# Shaping a minibinder for a Vibrio DUF3293 protein

The target is a DUF3293 domain-containing protein from Vibrio, possibly just one domain of it.

Target sequence: MNMTNPLLNAYVNVCFRLSEQDLADWRGDTAVIITAWNPRSVRLAQFQNHQRNHALKSDLEHFRMFKLLVGNENFDWFEESYWVDISLKGGLTLAEKYQQNAIYWVDKKQVFLVYSVDKQLIYIGEIDDFLP

Starting binder, 88 residues: VKQINDNTLEYEDEDGNIKYAKMIETENYESSLEYEEGDIEIYKSDKVELEDGSIGYLILVFVGSKVHIVIVSENFTIEEVLKKVGLN

Predicted starting complex, target first:
């Protein structure tokens, strides 16, 4: 998303809907949260987003990962996303490939927003703050 | 299957007739993996209104890196989908 302060608020006011078992089984200290949905923040039809995530999943086939939703509190808006044991640099390379304005970086329990354009890490909270 | 505007899909039936379906904008929902065997994955995607006013679905059939997109009725079966794409 190539966005101003209002969209920064949208990025920081998200919820992660995930399997507690997947999170409990996670053995690494770090992860990237990434989607291929809605390139450049342009809403696409469901089938287009499915195709894009299918391609992204194929790019991630050699990494440990699990699926989650990243959305608003009510999940009446969300994007299907992957929690992946890829490096931050690897995640940013894929974000560029799939025209994603930002990704999330998780280091231990800390969550960072990372913009593709300048790769600035912005601390946005602890992982438990995003779990509804 | 070809999207001709923001919500309209053009497709060809078995007889070569051009048909149209309209994507129904509804609440967001999780993608639904309906079938997986070998390199075949079938996903139920956009809900559509068919020309007769009934509900249908846009279905994605991945065969490895290839994708087939078909439109089916609301009560579709996996066997129907596979037949439509020539896999059964």
């Amino acid at each position: 998303m190539n966005m101003t302060n209002p969209l920064l608020n949208a990025y920081v006011n998200v919820c992660f809907r995930l399997s507690e078992q997947d999170l409990a089984d996670w053995r690494g200290d770090t992860a990237v949260i990434i989607t291929a949905w809605n390139p450049r923040s342009v809403r696409l039809a469901q089938f287009q987003n499915h195709q894009r995530n299918h391609a992204l999943k194929s790019d991630l086939e050699h990494f440990r990962m699990f699926k989650l939703l990243v959305g608003n509190e009510n999940f009446d808006w969300f994007e299907e996303s992957y929690w992946v044991d890829i490096s931050l640099k690897g995640g940013l390379t894929l974000a560029e490939k799939y025209q994603q304005n930002a990704i999330y970086w998780v280091d231990k329990k800390q969550v960072f927003l990372v913009y593709s354009v300048d790769k600035q890490l912005i601390y946005i909270g602890e992982i438990d703050d995003f779990l509804p | 299957v070809k999207q001709i505007n923001d919500n309209t899909l053009e497709y060809e039936d078995e007889d070569g007739n051009i048909k149209y379906a309209k994507m129904i904008e509804t609440e967001n929902y999780e993608s639904s993996l309906e079938y997986e065997e070998g390199d075949i994955e079938i996903y139920k995607s956009d809900k559509v209104e068919l020309e007769d006013g009934s509900i249908g679905y846009l279905i994605l059939v991945f065969v490895g890196s290839k994708v087939h997109i078909v439109i089916v009725s609301e009560n579709f079966t996996i066997e129907e989908v596979l037949k439509k794409v020539g896999l059964n």

All structures and binding outcomes here come from computed predictions of the complex, not from measurement.

The binder lays its strands against a target helix. Its Met23, Ser45, Leu58, Leu60 and Ile69 surround target Phe47, while Phe62 rests on target Gln51 and His54. Alongside, a binder loop from Asn28 to Ser31 reaches target Arg43, Leu69, Phe78 and Glu80.

Each design mutates the template, meaning the best design so far, and is compared with it. Mutations always refer to the binder.

## E30L, K44L and F62L

True or false: E30L, K44L and F62L together change predicted binding very little.

Result: False; it deteriorates. In the template, Glu30 lies against target Leu69, Lys44 grazes His50, and Phe62 covers Gln51 and His54. Leucine may cover that helix less well than a broad ring, but the complex cannot be placed reliably and no single mutation can be blamed.

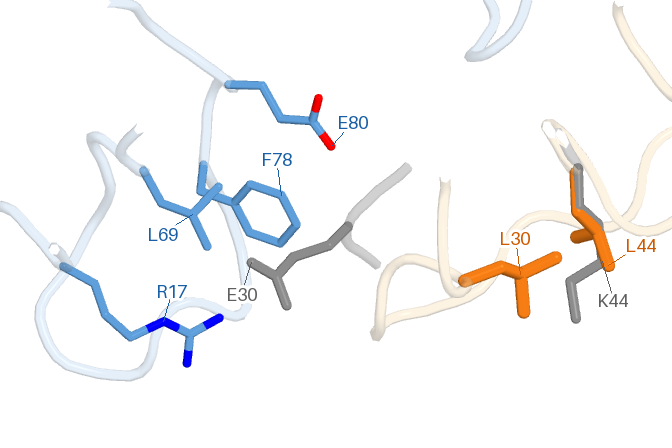
E30L and K44L overlaid on the template's pose, with old side chains gray, new ones orange, and target Arg17, Leu69, Phe78 and Glu80 blue. Dashes in these pictures mark polar contacts in a single prediction; the text counts only contacts that most of the models share.

## E30K, K44L and L58K

Good or bad for predicted binding: E30K, K44L and L58K?

Result: Bad. The loop charge at position 30 reverses, strand position 44 loses its charge, and lysine replaces a leucine that rests on target Phe47. Burying a charge there could be costly, though no dependable pose emerges to check this.

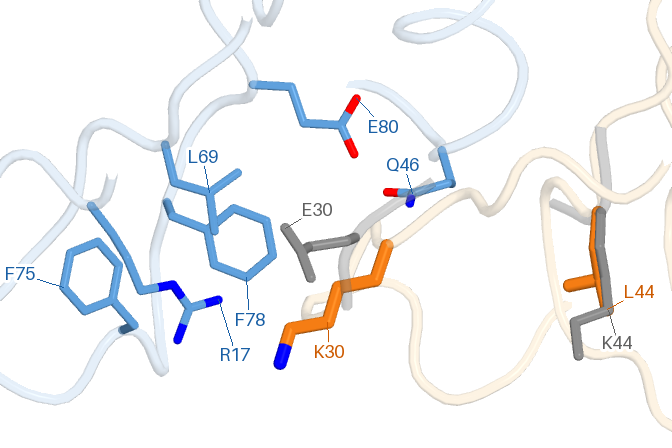
E30K and K44L overlaid on the template's pose, near target Arg17, Leu69, Phe78 and Glu80.

## E30M

Does E30M leave predicted binding better or worse than the template's?

Result: Worse. Methionine might seem a natural partner for target Leu69, which Glu30 touches, yet this mutation alone leaves the docking uncertain. The contacts offer no explanation.

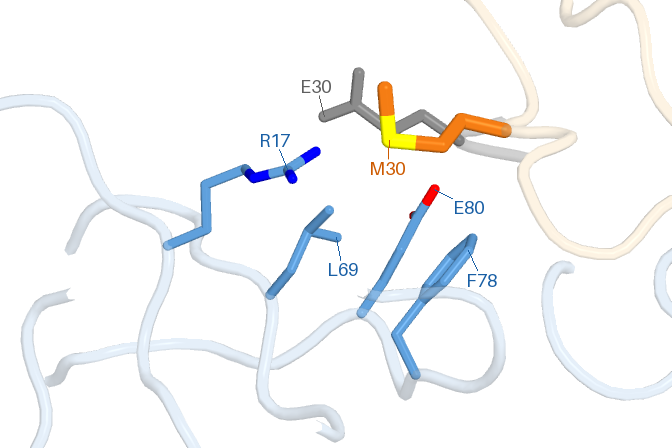
E30M with target Arg17, Leu69, Phe78 and Glu80.

## Y43S, S45K, L58Y and I69E

Would Y43S, S45K, L58Y and I69E be expected to raise or lower binding?

Result: Lower it, most likely. Tyr43 only skims the target helix, but Ser45, Leu58 and Ile69 all line target Phe47, and Ser45 also hydrogen-bonds to its backbone and to His50. Two charges and a larger ring plausibly spoil that snug site; the model finds no convincing arrangement.

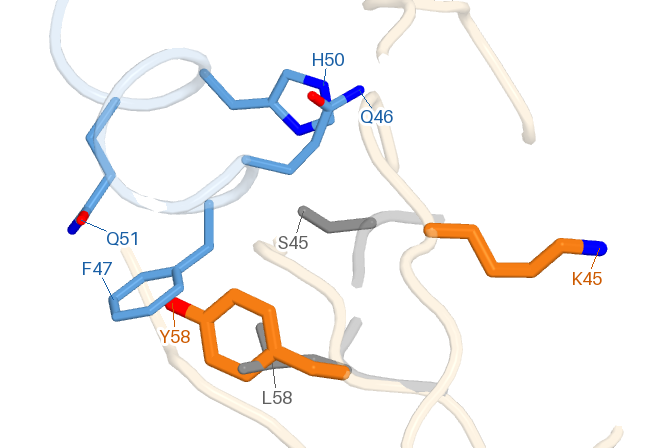
S45K and L58Y overlaid on the template's pose, beside target Gln46, Phe47, His50 and Gln51.

## E30V

Should we worry about what E30V does to predicted binding?

Result: No, it seems to leave binding alone. Glu30's contact with target Leu69 gives way to valine's light touch on Gln46 and Phe78. Binder Tyr29 gains packing on target Phe78, and binder Glu41 trades a hydrogen bond to His54 for a salt bridge with Lys57, but two backbone hydrogen bonds from the loop disappear. The exchanges appear to cancel, and the template stays.

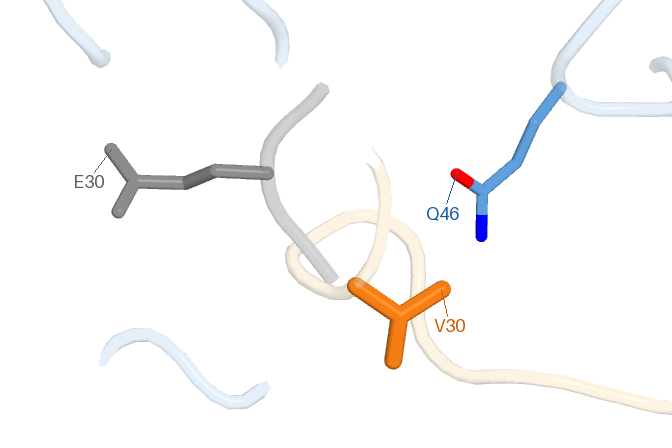
E30V near target Gln46, with the old binder overlaid on the new pose.

## D46E

If we make D46E, do we lose predicted affinity?

Result: No, it stays about level. The longer acid on this strand keeps aspartate's hydrogen bonds to the backbone of target Gln46 and Phe47 and adds contact with Ala45, so either length seems to fit. Binder Tyr29 gains packing on target Trp37, Arg43 and Phe78 while other loop contacts lapse. The template keeps Asp46.

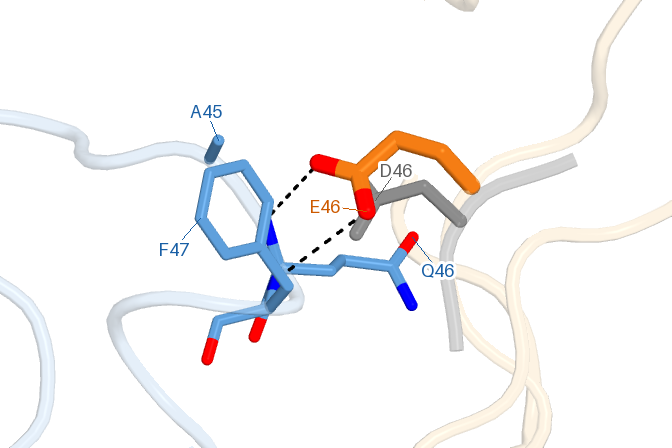
D46E with target Ala45, Gln46 and Phe47.

## N28Y, E30R, S45F and I69Y

True or false: N28Y, E30R, S45F and I69Y barely change predicted binding.

Result: False; it weakens. All four side chains grow. In the loop, the asparagine that bonds to target Arg43 is replaced and the charge near Leu69 flips, while two new rings flank target Phe47. Crowding is a reasonable guess, with no trustworthy pose to confirm it.

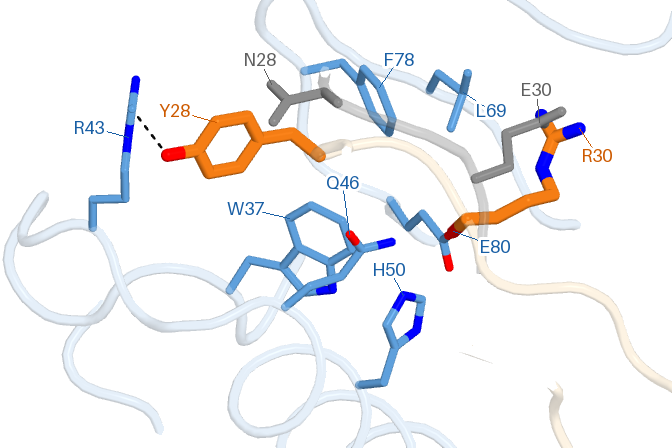
N28Y and E30R among target Trp37, Arg43, Gln46, His50, Leu69, Phe78 and Glu80.

## N28Q, S31G, E41S and I69T

Are N28Q, S31G, E41S and I69T good or bad for predicted binding?

Result: Bad. The original side chains at 28, 31 and 41 hydrogen-bond to target Arg43, Glu80 and His54 respectively, and Ile69 touches Phe47. Disturbing so many contacts at once may be too much, and the binder's position becomes unclear.

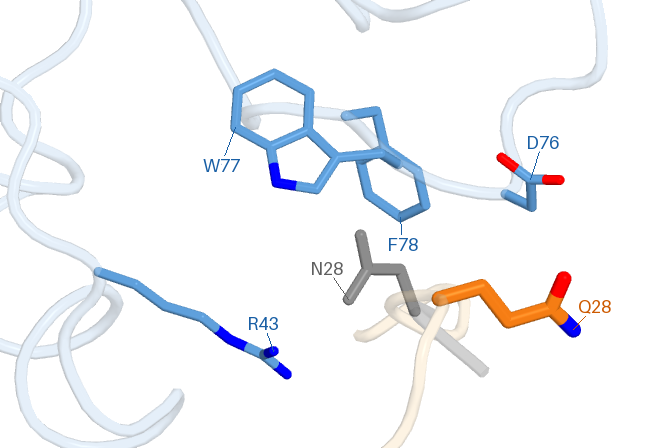
N28Q with target Arg43, Asp76, Trp77 and Phe78.

## S31Q

Is binding predicted to be better or worse with S31Q?

Result: Far better. Ser31 packs on target His50 and hydrogen-bonds to Glu80, whereas Gln31 merely brushes Phe78. The larger change is at binder Tyr29, which loses its backbone bond to target Gln46 but now packs on Trp37 and Arg43 and hydrogen-bonds to the latter.

Glutamine probably helps indirectly, by letting the loop settle differently. D46E adds similar Tyr29 packing without benefit, however, so that packing is not the whole explanation. The S31Q design becomes the template.

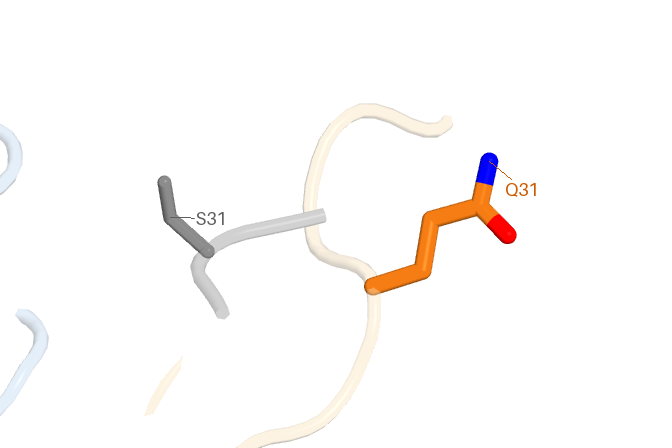
S31Q with the old binder overlaid on the new pose and no target residue close enough to draw.

## L33M, K44I, S45F and I69V

Should L33M, K44I, S45F and I69V raise or lower predicted binding?

Result: Lower it sharply. Leu33, Lys44 and Ile69 make only glancing contacts in this template, but Ser45 sits against target Phe47 and bonds to its backbone. A ring may not fit there, although the four mutations cannot be separated and yield no reliable pose.

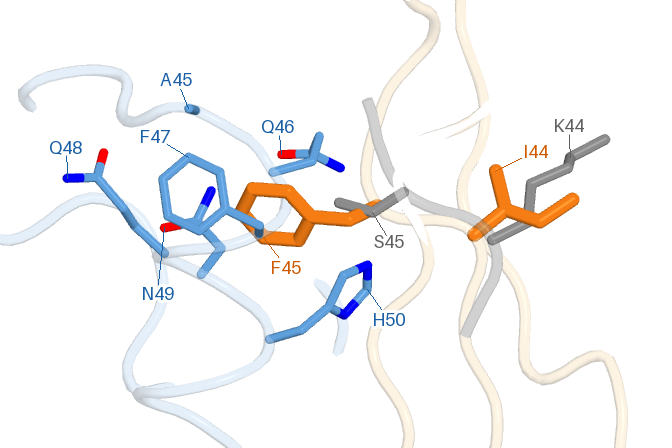
S45F and K44I overlaid on the template's pose, along target Ala45 through His50.

## M23K, S32D and K44D

Are M23K, S32D and K44D cause for concern?

Result: Yes, binding is predicted to worsen greatly. Met23's packing on target Phe47 is lost as lysine just grazes Gln46. Ser32's hydrogen bond to target Glu80 also goes, perhaps because aspartate and glutamate repel, while position 44 still only skims His50. The binder shifts, and new salt bridges to target Arg17 and Arg43 apparently cannot offset this or Tyr29's lost hold on Trp37.

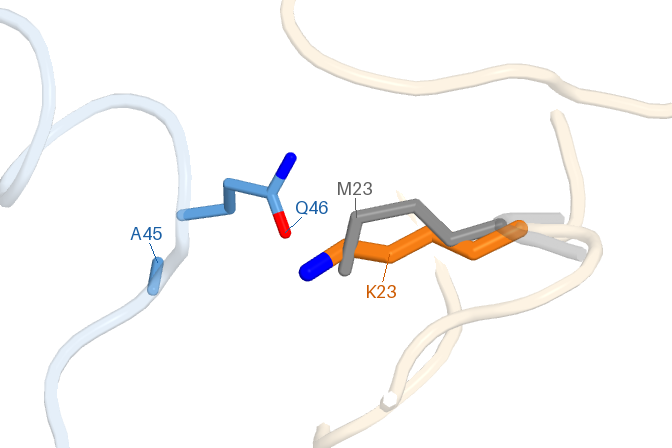
M23K near target Ala45 and Gln46, with the old binder overlaid on the new pose.

## E27D

Does E27D cost us predicted affinity?

Result: No, it is about unchanged. Glu27 sits at the loop's fringe, faintly touching target Arg43 and Asp76, and the shorter acid reaches only Asp76. Little seems to be at stake, and the template retains Glu27.

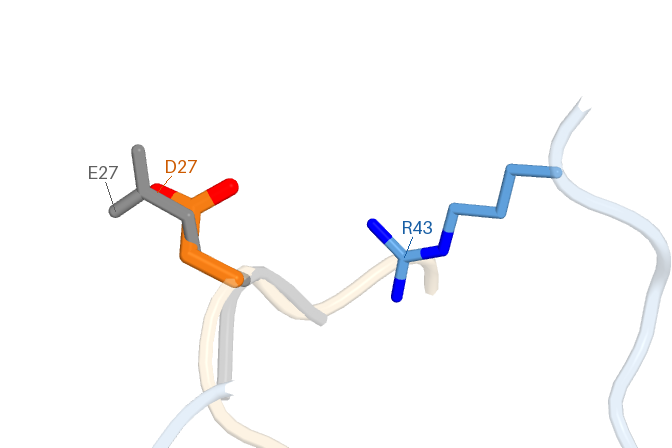
E27D beside target Arg43.

## Y29N, E30F and V67S

True or false: Y29N, E30F and V67S have little effect on predicted binding.

Result: False; it declines. Tyr29 nestles among target Trp37, Arg43, Gln46, Trp77 and Phe78, while asparagine offers only a hydrogen bond to Gln46. Phe30 gains packing on target Gln46 and His50, and Ser67, on a strand, bonds to Gln51. Losing the tyrosine ring likely outweighs these gains, though it is not tested alone.

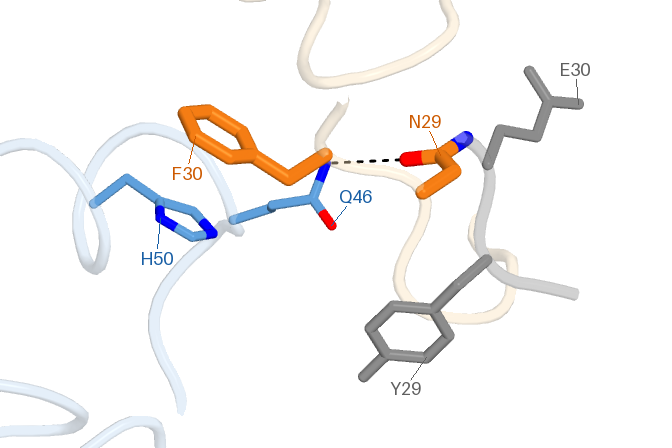
Y29N and E30F near target Gln46 and His50, with the old binder overlaid on the new pose.

## E30A

Is E30A good or bad for predicted binding?

Result: Bad. Glutamate and alanine both make only slight contact with target Phe78, but neighbouring Tyr29 loses its packing on target Gln46 and Trp77. Position 30 may act through loop shape. With methionine harmful and valine tolerated on the earlier template, no simple size rule applies.

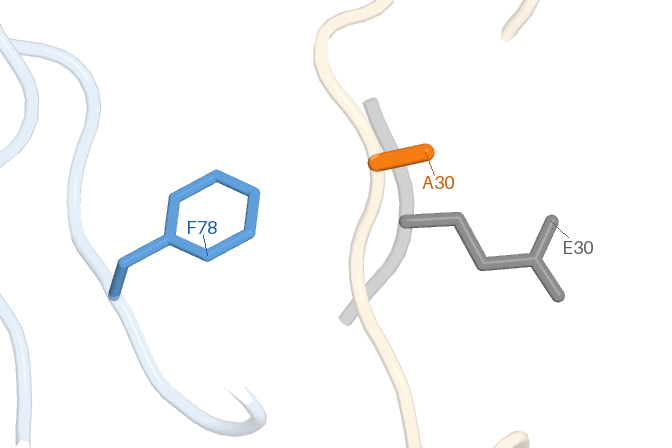
E30A beside target Phe78.

## M23R, L33N and F62M

Do M23R, L33N and F62M leave predicted binding better or worse?

Result: Far worse. Arginine replaces a nonpolar neighbour of target Phe47, and flexible methionine replaces the ring spanning His50, Gln51 and His54. Leu33 hardly reaches target Lys67, so the other two mutations are likelier causes, but the docking is too uncertain to tell.

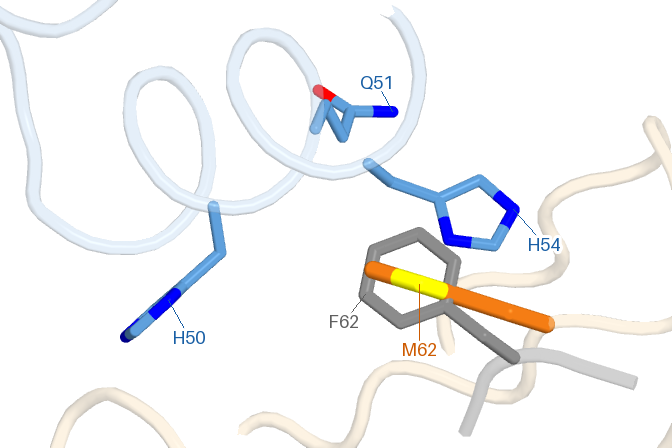
F62M with target His50, Gln51 and His54.

## Q3L, M23L, T26V and S45A

Would you expect Q3L, M23L, T26V and S45A to raise or lower binding?

Result: Raise it, most likely. Leu3, on the first strand, packs on target Phe47, which glutamine only grazes, although Leu23 withdraws from that ring. Ala45 gives up serine's hydrogen bond but fits against Gln46 and Phe47. Val26 keeps the backbone bond to target Arg43, and binder Glu25 gains a salt bridge there.

A less polar setting for Phe47 may explain the gain, though the credit is shared. All four mutations enter the template.

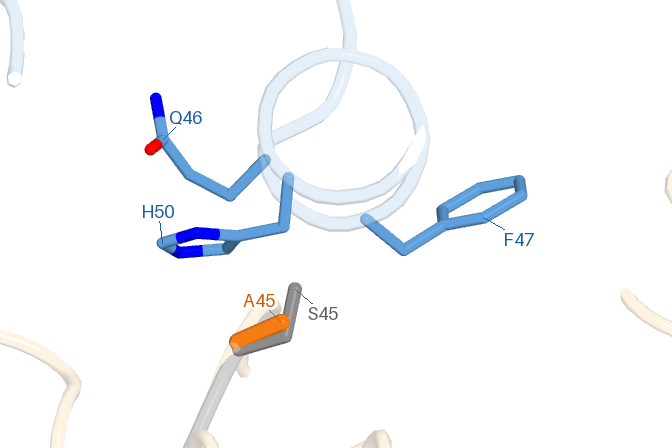
S45A with target Gln46, Phe47 and His50.

## E30Y, S65K and E79D

Should we be worried about E30Y, S65K and E79D?

Result: No, they are predicted to enhance binding. Where Ser65 only skims target His54, the longer lysine reaches from its loop to hydrogen-bond with Ser58. Tyr30 touches Phe78 as lightly as glutamate does, and helix position 79 remains without steady target contact. Binder Gln31 and Leu60 gain packing on target Phe78 and Gln51 respectively. The extra reach and closer fit may both help, and all three mutations are kept.

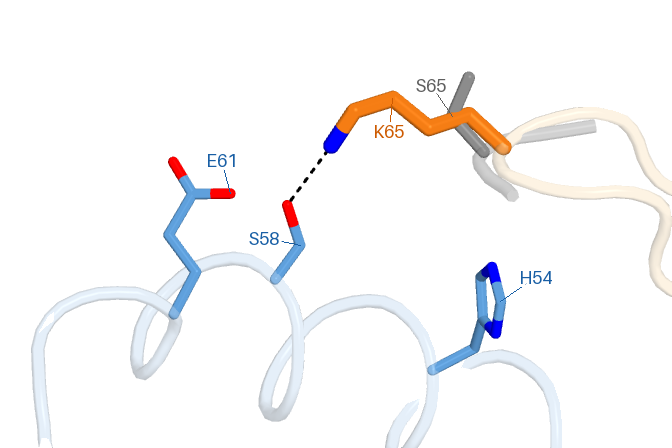
S65K with target His54, Ser58 and Glu61.

## What the target asks of a binder

The best design carries Q3L, M23L, T26V, E30Y, S31Q, S45A, S65K and E79D. It has a confidently modelled interface and is predicted to bind far better than the start.

Final sequence: VKLINDNTLEYEDEDGNIKYAKLIEVENYYQSLEYEEGDIEIYKADKVELEDGSIGYLILVFVGKKVHIVIVSENFTIDEVLKKVGLN

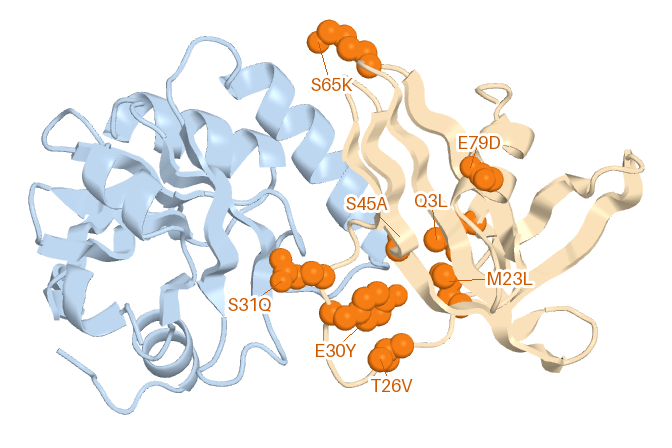
The final complex, with the target pale blue, the binder pale orange and side chains that differ from the start as orange spheres.

The predictions favor a nonpolar cradle for target Phe47, made of a small residue at binder position 45 with Leu58, Leu60 and Ile69. An acid at 46 bonds to the target backbone beside it. Farther along the target helix, they favor binder Phe62 over His50, Gln51 and His54, with Glu41 and Lys65 reaching Lys57 and Ser58.

In the binder loop, they favor Tyr29 among target Trp37, Arg43, Trp77 and Phe78, with Glu25 and the Val26 backbone holding Arg43. Glutamine at 31 is the only mutation predicted to help on its own.

They disfavor methionine or alanine at 30 in the templates tested. On the weaker evidence of combined mutations, they also argue against charges around target Phe47, bulk at binder position 45, an acid at 32, and giving up the ring at 29 or 62.